Antibody Fv variants against a bacterial Rieske domain-containing protein

The starting design is an antibody Fv, made of the variable domains of a heavy chain (HC) and a light chain (LC). Modelling finds no reliable way to seat it on its target, a bacterial Rieske domain-containing protein. Structures and the effects of changes are all inferred from computation rather than measured.

The target, possibly one domain of the full protein: MHRVCPLADLDEGKPFAVELADTPVVLVRQGEQVHALRDECTHAEVSLSEGELTRNGLECWLHGSCFDLRTGAPSTPPATEPVPVYAVTVIDGDVHVDVDTRTN

The starting design: VH: EVQLVESGGGLVQPGGSLRLSCAASGFTSNNNHMNWVRQAPGKGLEWVSWIRYDGSSTFYADSVKGRFTISRDNAKNSLSLQMNSLRDEDTAVYYCARPNDTKTWGYFSVWGQGTTVTVSS VL: DIQMTQSPSSVSASVGDRVTITCRASQGISRVLAWYQQKPGKAPKFLIYAASTLQSGVPSRFSGSGSGTDFTLTISSLQPEDFATYYCLQMKNRPPTFGGGTKVEIK

Backbone model:
């Protein structure tokens, strides 16, 4: 479990990139909830944190695949494989991520 | 095969404006993201701007932010770059570029021949 | 921005020689790297994507390798038509950035 940052440092819906134990992670805040995904599109390995949150999920800026924040599942081609989603806990206002525990 | 042809380059004074166009033709399964890439005389390649396939999102190099505007008209298969407040360092050959197929989606696999912009007093 | 450092800046070689060009990223880019060939007065030509995958129609004498920060383009037996400048491009993060180029001259 890695302590990443205060919850208050995450802007609503804005992807935030961090590297945790050599694992690239993108965080997306939605209210009091934070989602953590591998920061790598499964189609082209491009950083997902460079994309933007849409109503269909986190969109890869390069080829437009969208990934569901909870399941990591792609909703649009060309990606066909889900992105790893990691366990997140907010403790005393701080975001913690466990890159060894996938929730998907 | 998709073909790209740029136009609109020319000689312009510093502070001036130009509008570049890129016409796409040939067989393609859909619209794709489009890019502008430039190359100053005797120098390397520099990415300039990107626009999403439906025109809903754009990105710019820091060196052109606020001065250049990328746009597209998918009904006409055309891409544009409006360049304002031009500077000497904007002198370059400008290329439009895009992916060709789903295997290379995202990479710049198809390029136009380029159009030359010269900014000089 | 991710800086791409290409070396050598130029090389002179004979037909039939093995030529190796390197590209180093200032941070890890996984395999999100492409190679381009550019001849004078022409647009760049797409050679390799995903560090090692040859684009359709590219001769098999071209190969790419590497992951992370260190990448190579190899021409196993240089041909007269391979006289050109070669560029790497990373697309892991925006802005996409090119290496400075390597000019290959045939003697």
């Amino acid at each position: 479990m890695h302590r990443v940052c205060p919850l208050a440092d995450l802007d609503e819906g804005k992807p935030f990139a961090v590297e945790l134990a050599d694992t690239p992670v993108v965080l997306v805040r939605q209210g009091e909830q934070v989602h953590a995904l591998r920061d790598e599109c499964t189609h082209a390995e491009v950083s997902l944190s460079e994309g933007e949150l849409t109503r269909n999920g986190l969109e890869c800026w390069l080829h437009g695949s969208c990934f569901d924040l909870r399941t990591g599942a792609p909703s649009t081609p060309p990606a066909t494989e889900p992105v790893p989603v990691y366990a997140v806990t907010v403790i005393d206002g701080d975001v913690h991520v466990d890159v060894d525990t996938r929730t998907n | 095969e998709v073909q790209l042809v740029e136009s609109g380059g020319g000689l312009v004074q510093p502070g001036g404006s130009l509008r570049l166009s890129c016409a796409a033709s040939g067989f393609t399964s859909n619209n794709n993201h489009m890019n502008w890439v430039r190359q100053a005389p005797g120098k390397g390649l520099e990415w300039v701007s990107w626009i999403r396939y439906d025109g809903s999102s754009t990105f710019y190099a820091d060196s052109v932010k606020g001065r250049f505007t990328i746009s597209r008209d998918n009904a006409k298969n055309s891409l544009s770059l409006q360049m304002n407040s031009l500077r000497d360092e904007d002198t370059a050959v400008y290329y439009c570029a895009r992916p060709n197929d789903t295997k290379t989606w995202g990479y710049f696999s198809v390029w136009g021949q380029g159009t030359t912009v010269t900014v000089s007093s | 921005d991710i800086q791409m450092t290409q070396s050598p800046s130029s090389v002179s070689a004979s037909v039939g020689d093995r030529v190796t060009i390197t590209c180093r990223a200032s941070q890890g880019i996984s395999r999100v790297l492409a190679w381009y060939q550019q001849k004078p007065g022409k647009a760049p030509k797409f050679l390799i994507y995903a560090a090692s995958t040859l684009q359709s129609g590219v001769p098999s004498r071209f190969s790419g390798s590497g992951s992370g920060t260190d990448f190579t383009l190899t021409i196993s037996s240089l041909q007269p038509e391979d006289f050109a400048t070669y560029y790497c491009l990373q697309m892991k993060n925006r802005p996409p950035t090119f290496g400075g180029g390597t000019k290959v001259e045939i003697k």

Numbering is sequential along each chain. Binder residues are marked HC or LC, and unmarked residues belong to the target. Each candidate is made from, and compared with, the best design so far, called the baseline.

The first candidate, LC Met91Arg with LC Arg94Tyr, shows a predicted loss in affinity. In effect, a positive charge moves along CDR-L3 and an aromatic ring takes its old place. Neither design docks convincingly, so contacts cannot explain the loss, and the start remains the baseline.

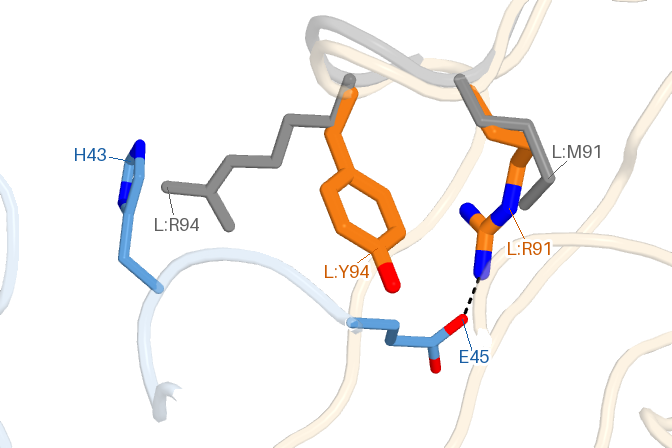
LC Met91Arg and LC Arg94Tyr near target His43 and Glu45, with the old binder laid onto the new pose, old side chains gray, new ones orange and target residues blue. These views use one predicted model apiece and draw its polar contacts as dashes; the description keeps to bonds found in a majority of the models.

Carrying HC Trp105Asp and LC Ser30Asn, the binder is predicted to attach far more firmly. It now has a defined position, where HC Asp105 in CDR-H3 makes a backbone hydrogen bond to His63. LC Asn30 in CDR-L1 rests against Glu45 and hydrogen-bonds to its backbone. Removing the bulky tryptophan may let CDR-H3 approach the target loop, though this candidate does not separate the two changes. Both enter the baseline.

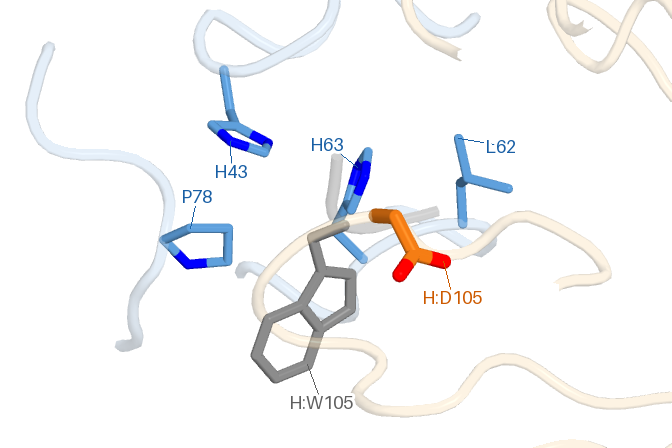
HC Trp105Asp beside target His43, Leu62, His63 and Pro78.

HC Arg52Tyr with HC Gly106Tyr is likely a large setback. In the baseline, HC Arg52 in CDR-H2 forms a salt bridge with Glu59, while HC Gly106 just grazes Leu62 and His63. Tyrosine cannot supply the arginine's charge and may be too large for the glycine's space. The candidate has no dependable placement and is dropped.

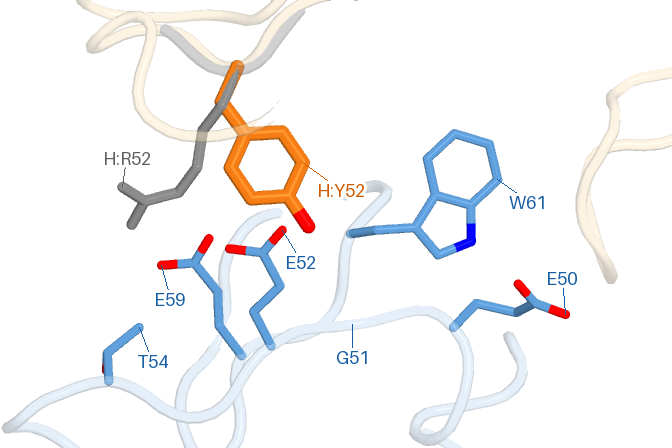
HC Arg52Tyr laid onto the earlier pose, near target Glu50, Glu52, Glu59 and Trp61.

In the modelled complex, HC Thr102Tyr with LC Asn30Ser is affinity-enhancing. HC Thr102 has no consistent partner, whereas the tyrosine extends from CDR-H3 to pack against His63, a suitable neighbor for an aromatic ring. The restored LC Ser30 still lies against Glu45 but directs its hydrogen bond to Glu40. Nearby, LC Lys92 trades a hydrogen bond to Ser47 for a salt bridge with Glu40 and a hydrogen bond to the Glu45 backbone. Either chain could account for the gain, and both changes are kept.

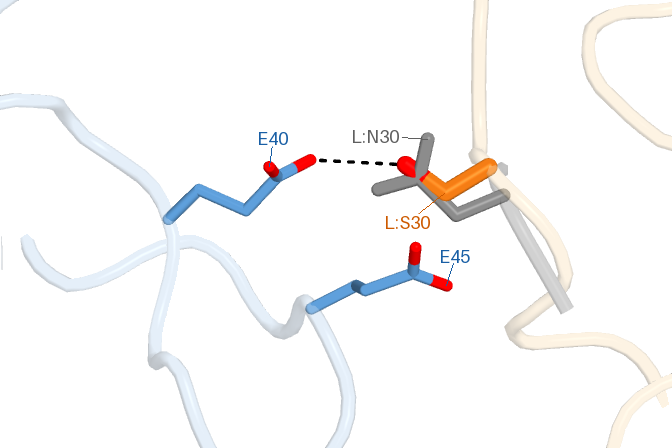
LC Asn30Ser beside target Glu40 and Glu45.

The candidate with HC Tyr102Ser and LC Lys92Phe shows a large computed loss in affinity. Serine lacks the ring that meets His63, and phenylalanine cannot reproduce the lysine's salt bridge with Glu40 or its hydrogen bond to the Glu45 backbone. No credible complex emerges, and the baseline stands.

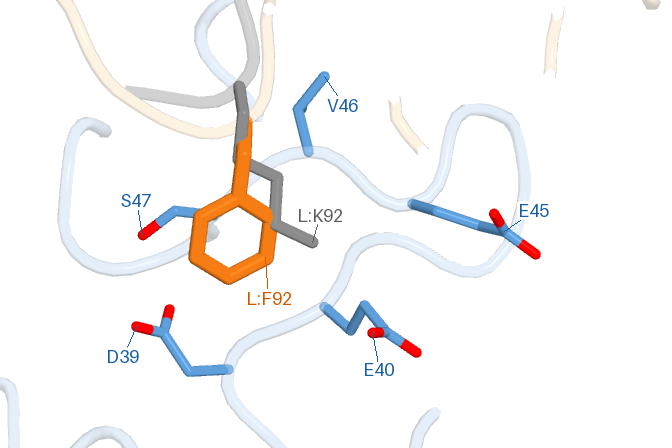
LC Lys92Phe near target Glu40, Glu45 and Ser47.

With HC Trp50Leu and HC Asp105Lys, the binder is expected to hold far less firmly. HC Leu50 still meets Trp61, as the tryptophan does. HC Lys105 gives up the backbone hydrogen bond to His63, lying instead against His43 and Ala44 and forming a salt bridge with Glu45. The binder shifts: HC His33 gains contact with Leu62 and His63, HC Tyr102 leaves His63 for a backbone hydrogen bond to His43, and LC Ser30 loses Glu40 and Glu45. The new contacts apparently do not repay the lost ones, and neither change is kept.

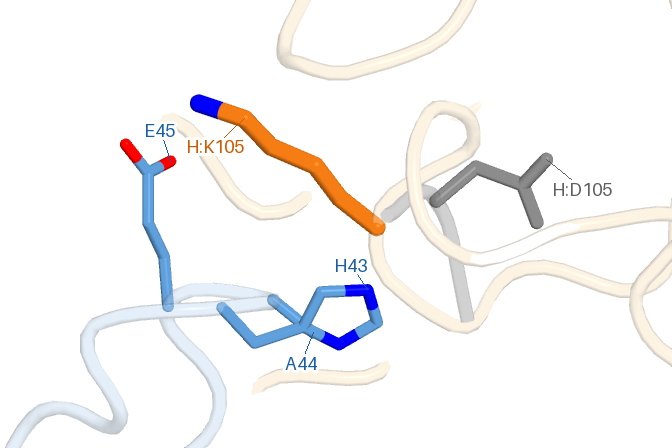
HC Asp105Lys near target His43, Ala44 and Glu45, with the old binder laid onto the new pose.

HC Lys103Asp with LC Arg94Phe is predicted to be a major setback. LC Arg94 forms a salt bridge with Glu50, hydrogen-bonds to its backbone, and lies along both Glu50 and Trp61. Phenylalanine offers neither polar interaction. HC Lys103 only brushes His43, His63 and Pro78, but reversing its charge may be unwelcome at so acidic a site. The candidate cannot be placed with confidence and is set aside.

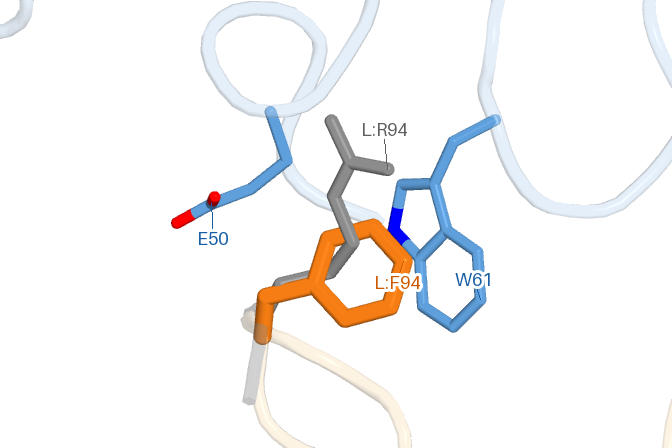
LC Arg94Phe beside target Glu50 and Trp61.

HC Arg52Thr with LC Arg94Gln is computed to be strongly affinity-reducing. Both replacements are polar but uncharged, so neither can sustain the arginines' salt bridges with Glu59 and Glu50. The binder's position becomes uncertain, suggesting that polarity alone is insufficient at one or both sites. The baseline keeps its arginines.

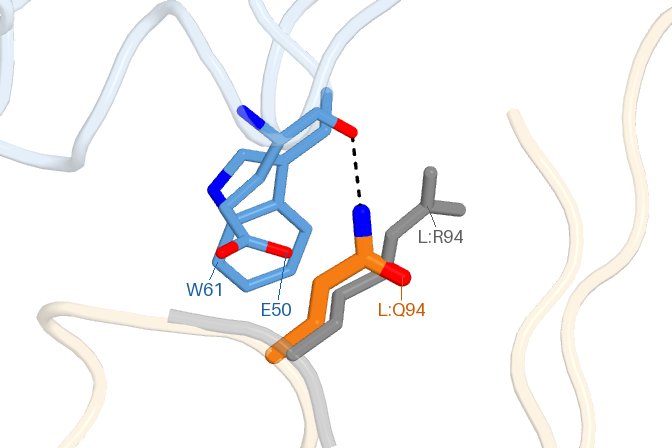
LC Arg94Gln beside target Glu50 and Trp61.

The candidate with LC Lys92Phe and LC Arg94Glu shows a steep predicted loss in affinity. CDR-L3 loses the positive charges that pair with Glu40 and Glu50, and the new glutamate would probably repel Glu50. Modelling yields no trustworthy arrangement, and the pair is dropped.

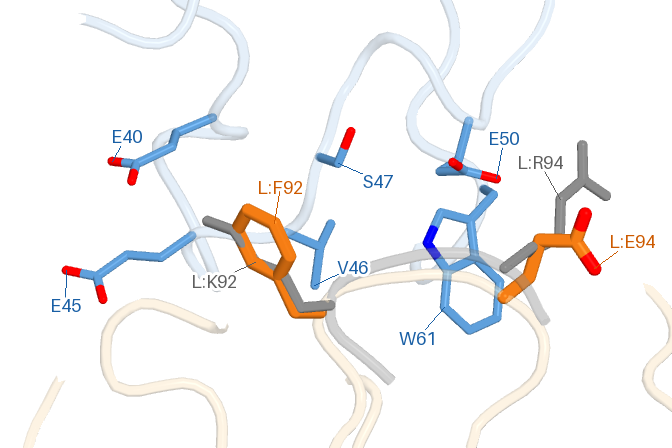
LC Lys92Phe and LC Arg94Glu near target Glu40, Glu45, Glu50 and Trp61.

Carrying HC Ser57Tyr and LC Asn93Gly, the binder is predicted to attach much less firmly. The hydrogen bond from HC Ser57 to Glu52 gives way to simple packing. LC Asn93 hydrogen-bonds to Ser47 and rests on Glu50, whereas glycine retains only a faint contact with Glu50. Lost hydrogen bonds, and perhaps a looser CDR-L3, may explain the result. The baseline is unchanged.

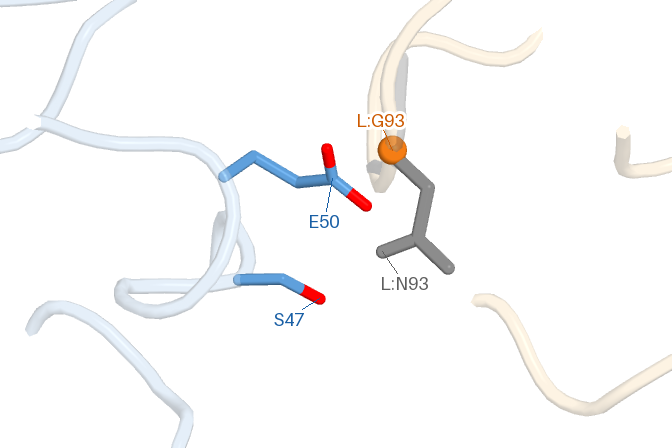
LC Asn93Gly beside target Ser47 and Glu50.

HC Phe108Met with LC Arg31His is likely an improvement. LC His31 preserves the arginine's backbone hydrogen bond to Glu45, and adds packing and a further hydrogen bond to the same residue. HC position 108 makes no lasting target contact with either side chain, so any effect there is presumably indirect. The closer fit at Glu45 is a plausible but unproven cause, and both changes join the baseline.

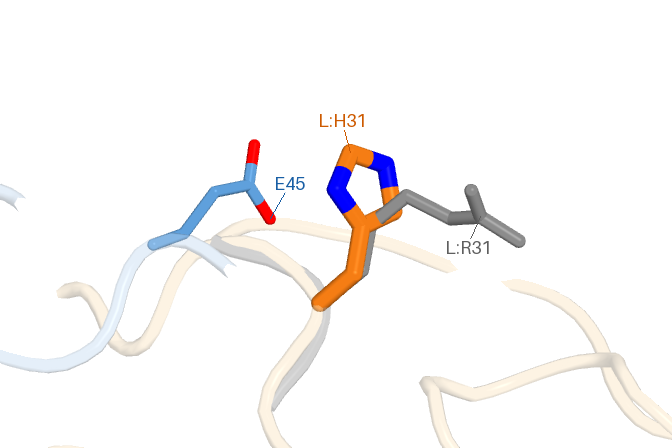
LC Arg31His beside target Glu45.

In the modelled complex, HC Tyr102Glu with LC Asn93Arg is sharply affinity-reducing. LC Arg93 keeps the asparagine's partners, Ser47 and Glu50, while adding salt bridges with Asp39 and Glu50 and a hydrogen bond to Ser49. HC Glu102, however, loses the packing against His63 and finds no replacement. Exchanging that ring for an acid may outweigh anything the arginine offers. Neither change is carried forward.

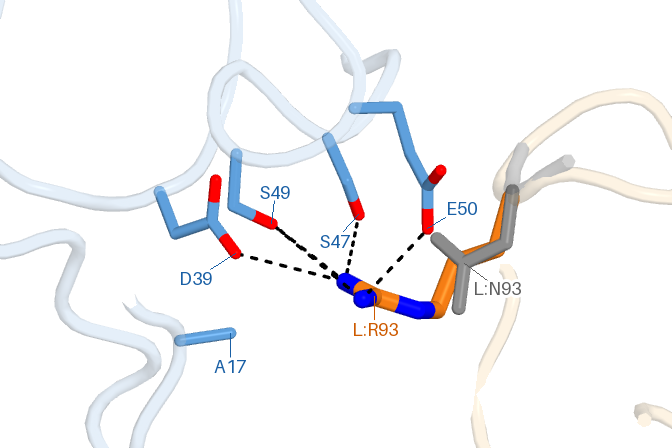
LC Asn93Arg among target Asp39, Ser47, Ser49 and Glu50.

The candidate with LC His31Arg and LC Arg94Lys shows essentially no change in predicted affinity. LC Arg31 keeps the backbone hydrogen bond to Glu45 and replaces the histidine's other contacts with a salt bridge. LC Lys94 loses the salt bridge with Glu50 but still bonds to its backbone and lies against Glu50 and Trp61. HC Phe59 also comes to rest on Trp61. Gains and losses appear to balance, and the baseline stays.

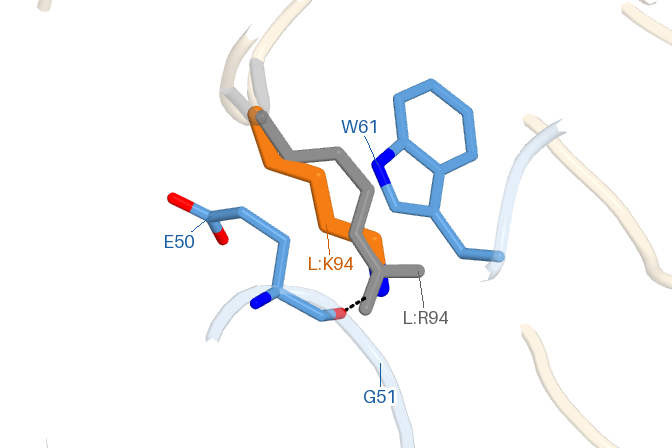
LC Arg94Lys near target Glu50, Gly51 and Trp61.

With HC Lys103Asp and LC Arg94Leu, the binder is expected to attach far less firmly. Leucine preserves the packing against Glu50 and Trp61 but not the arginine's salt bridge or hydrogen bond. HC Asp103 loses the lysine's glancing contacts, and neighboring HC Tyr102 comes off His63, although HC His33 gains a hydrogen bond to the Leu62 backbone. Both CDR3 loops seem to suffer, and the candidate is dropped.

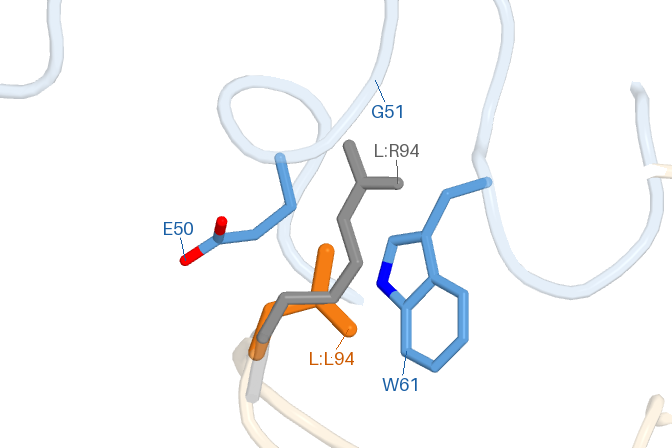
LC Arg94Leu near target Glu50, Gly51 and Trp61.

LC His31Arg with LC Arg94Leu is likely a setback. LC Arg31 again forms a salt bridge with Glu45, and HC Phe59 again meets Trp61. LC Leu94 packs against Glu50 and Trp61 but can hydrogen-bond to Glu50 only through its own backbone. This candidate differs from the roughly neutral LC Lys94 candidate at that position alone, which suggests that a positive, hydrogen-bonding side chain matters there. The baseline holds.

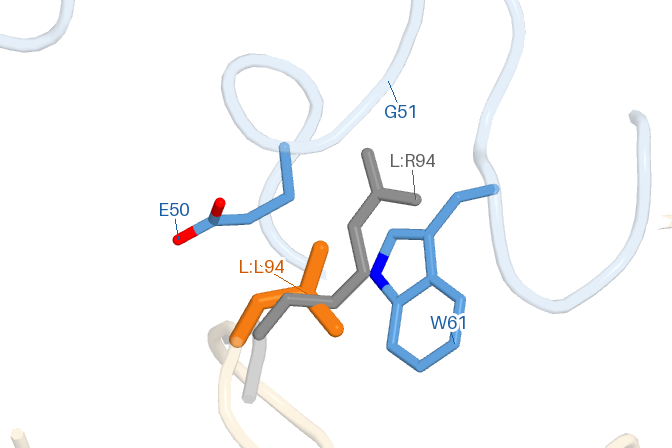
LC Arg94Leu with target Glu50, Gly51 and Trp61 alongside.

HC His33Met with HC Phe59Arg is computed to reduce affinity greatly. In CDR-H1, the histidine's hydrogen bond to the Trp61 backbone is replaced by methionine packing against Leu62. HC Arg59 forms a salt bridge with Glu52, where the phenylalanine has no regular partner. HC Trp50 also gains contact with Leu62, and HC Arg52 with Gly64. However, HC Ser57 loses its bond to Glu52, LC Ser30 its bond to Glu40, and HC Tyr102 its packing against His63. These losses may dominate, and the pair is not kept.

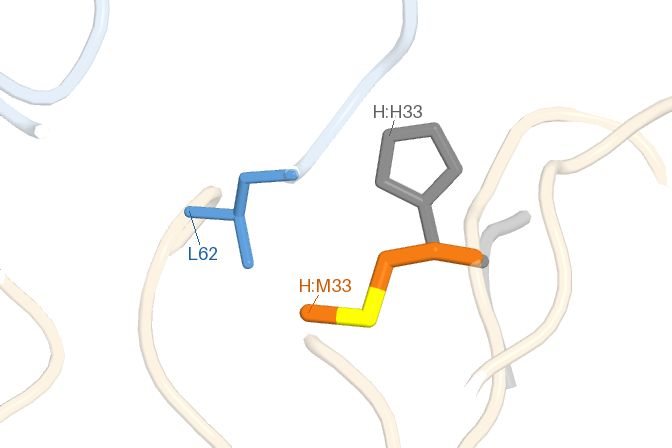
HC His33Met beside target Leu62, with the old binder laid onto the new pose.

The candidate with LC Asn93Leu and LC Arg94Phe shows a large predicted loss in affinity. Adjacent polar side chains become hydrophobic ones that can neither hydrogen-bond to Ser47 nor pair with Glu50. No reliable docking remains, and the baseline stands.

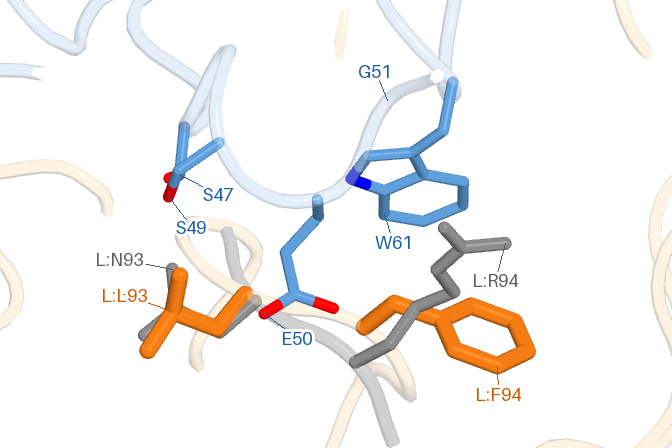
LC Asn93Leu and LC Arg94Phe near target Ser47, Glu50 and Trp61.

Carrying HC Tyr102Ser and LC Ser30Gly, the binder is predicted to hold much less firmly. HC Ser102 no longer reaches His63, while LC Gly30 loses the hydrogen bond to Glu40 and only skims Glu45. Either shortened side chain could be responsible, and neither is kept.

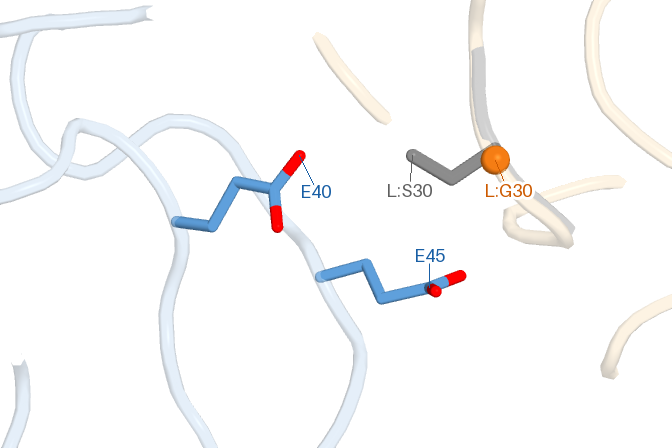
LC Ser30Gly beside target Glu40 and Glu45.

The best design overall carries HC Thr102Tyr, HC Trp105Asp, HC Phe108Met and LC Arg31His. It is predicted to bind far better than the start, with moderate confidence in the modelled interface.

Its sequence: VH: EVQLVESGGGLVQPGGSLRLSCAASGFTSNNNHMNWVRQAPGKGLEWVSWIRYDGSSTFYADSVKGRFTISRDNAKNSLSLQMNSLRDEDTAVYYCARPNDYKTDGYMSVWGQGTTVTVSS VL: DIQMTQSPSSVSASVGDRVTITCRASQGISHVLAWYQQKPGKAPKFLIYAASTLQSGVPSRFSGSGSGTDFTLTISSLQPEDFATYYCLQMKNRPPTFGGGTKVEIK

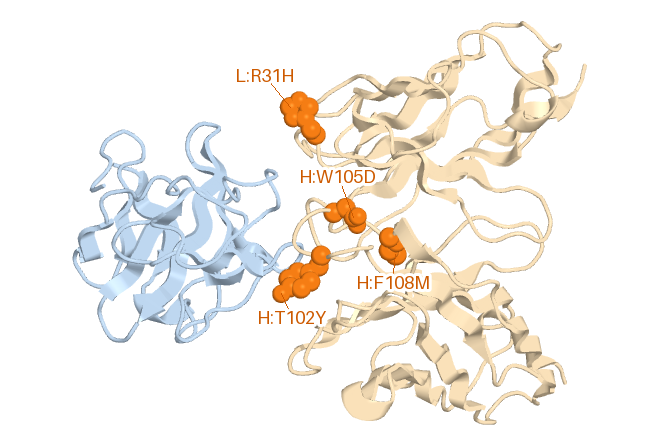
The whole final complex, with the target pale blue, the binder pale orange and side chains that differ from the start as orange spheres.

Against this target, the predictions favor positive charges and hydrogen-bonding groups facing the glutamates. LC Lys92 pairs with Glu40, HC Arg52 with Glu59, and LC Arg94 with Glu50, where lysine is tolerated alongside LC Arg31. Compact polar residues complete the network: LC Ser30 at Glu40, LC His31 at Glu45, LC Asn93 at Ser47 and HC Ser57 at Glu52, supported by LC Val32 packing against Glu45 and Val46.

At the target loop from Trp61 to His63, they favor aromatic or hydrophobic packing from HC Trp50, HC Tyr102 and LC Met91, with hydrogen bonds from HC His33 and the backbone contact of HC Asp105. Because changes come in pairs, most single-position preferences remain inferences. The predictions argue against neutral or acidic residues at LC 94, removing the charge at LC 92 or HC 52, losing the ring at HC 102, an acid at HC 103, large side chains at HC 105 or HC 106, and glycine at LC 30 or LC 93. They also disfavor candidates that gain a salt bridge while giving up the packing against His63.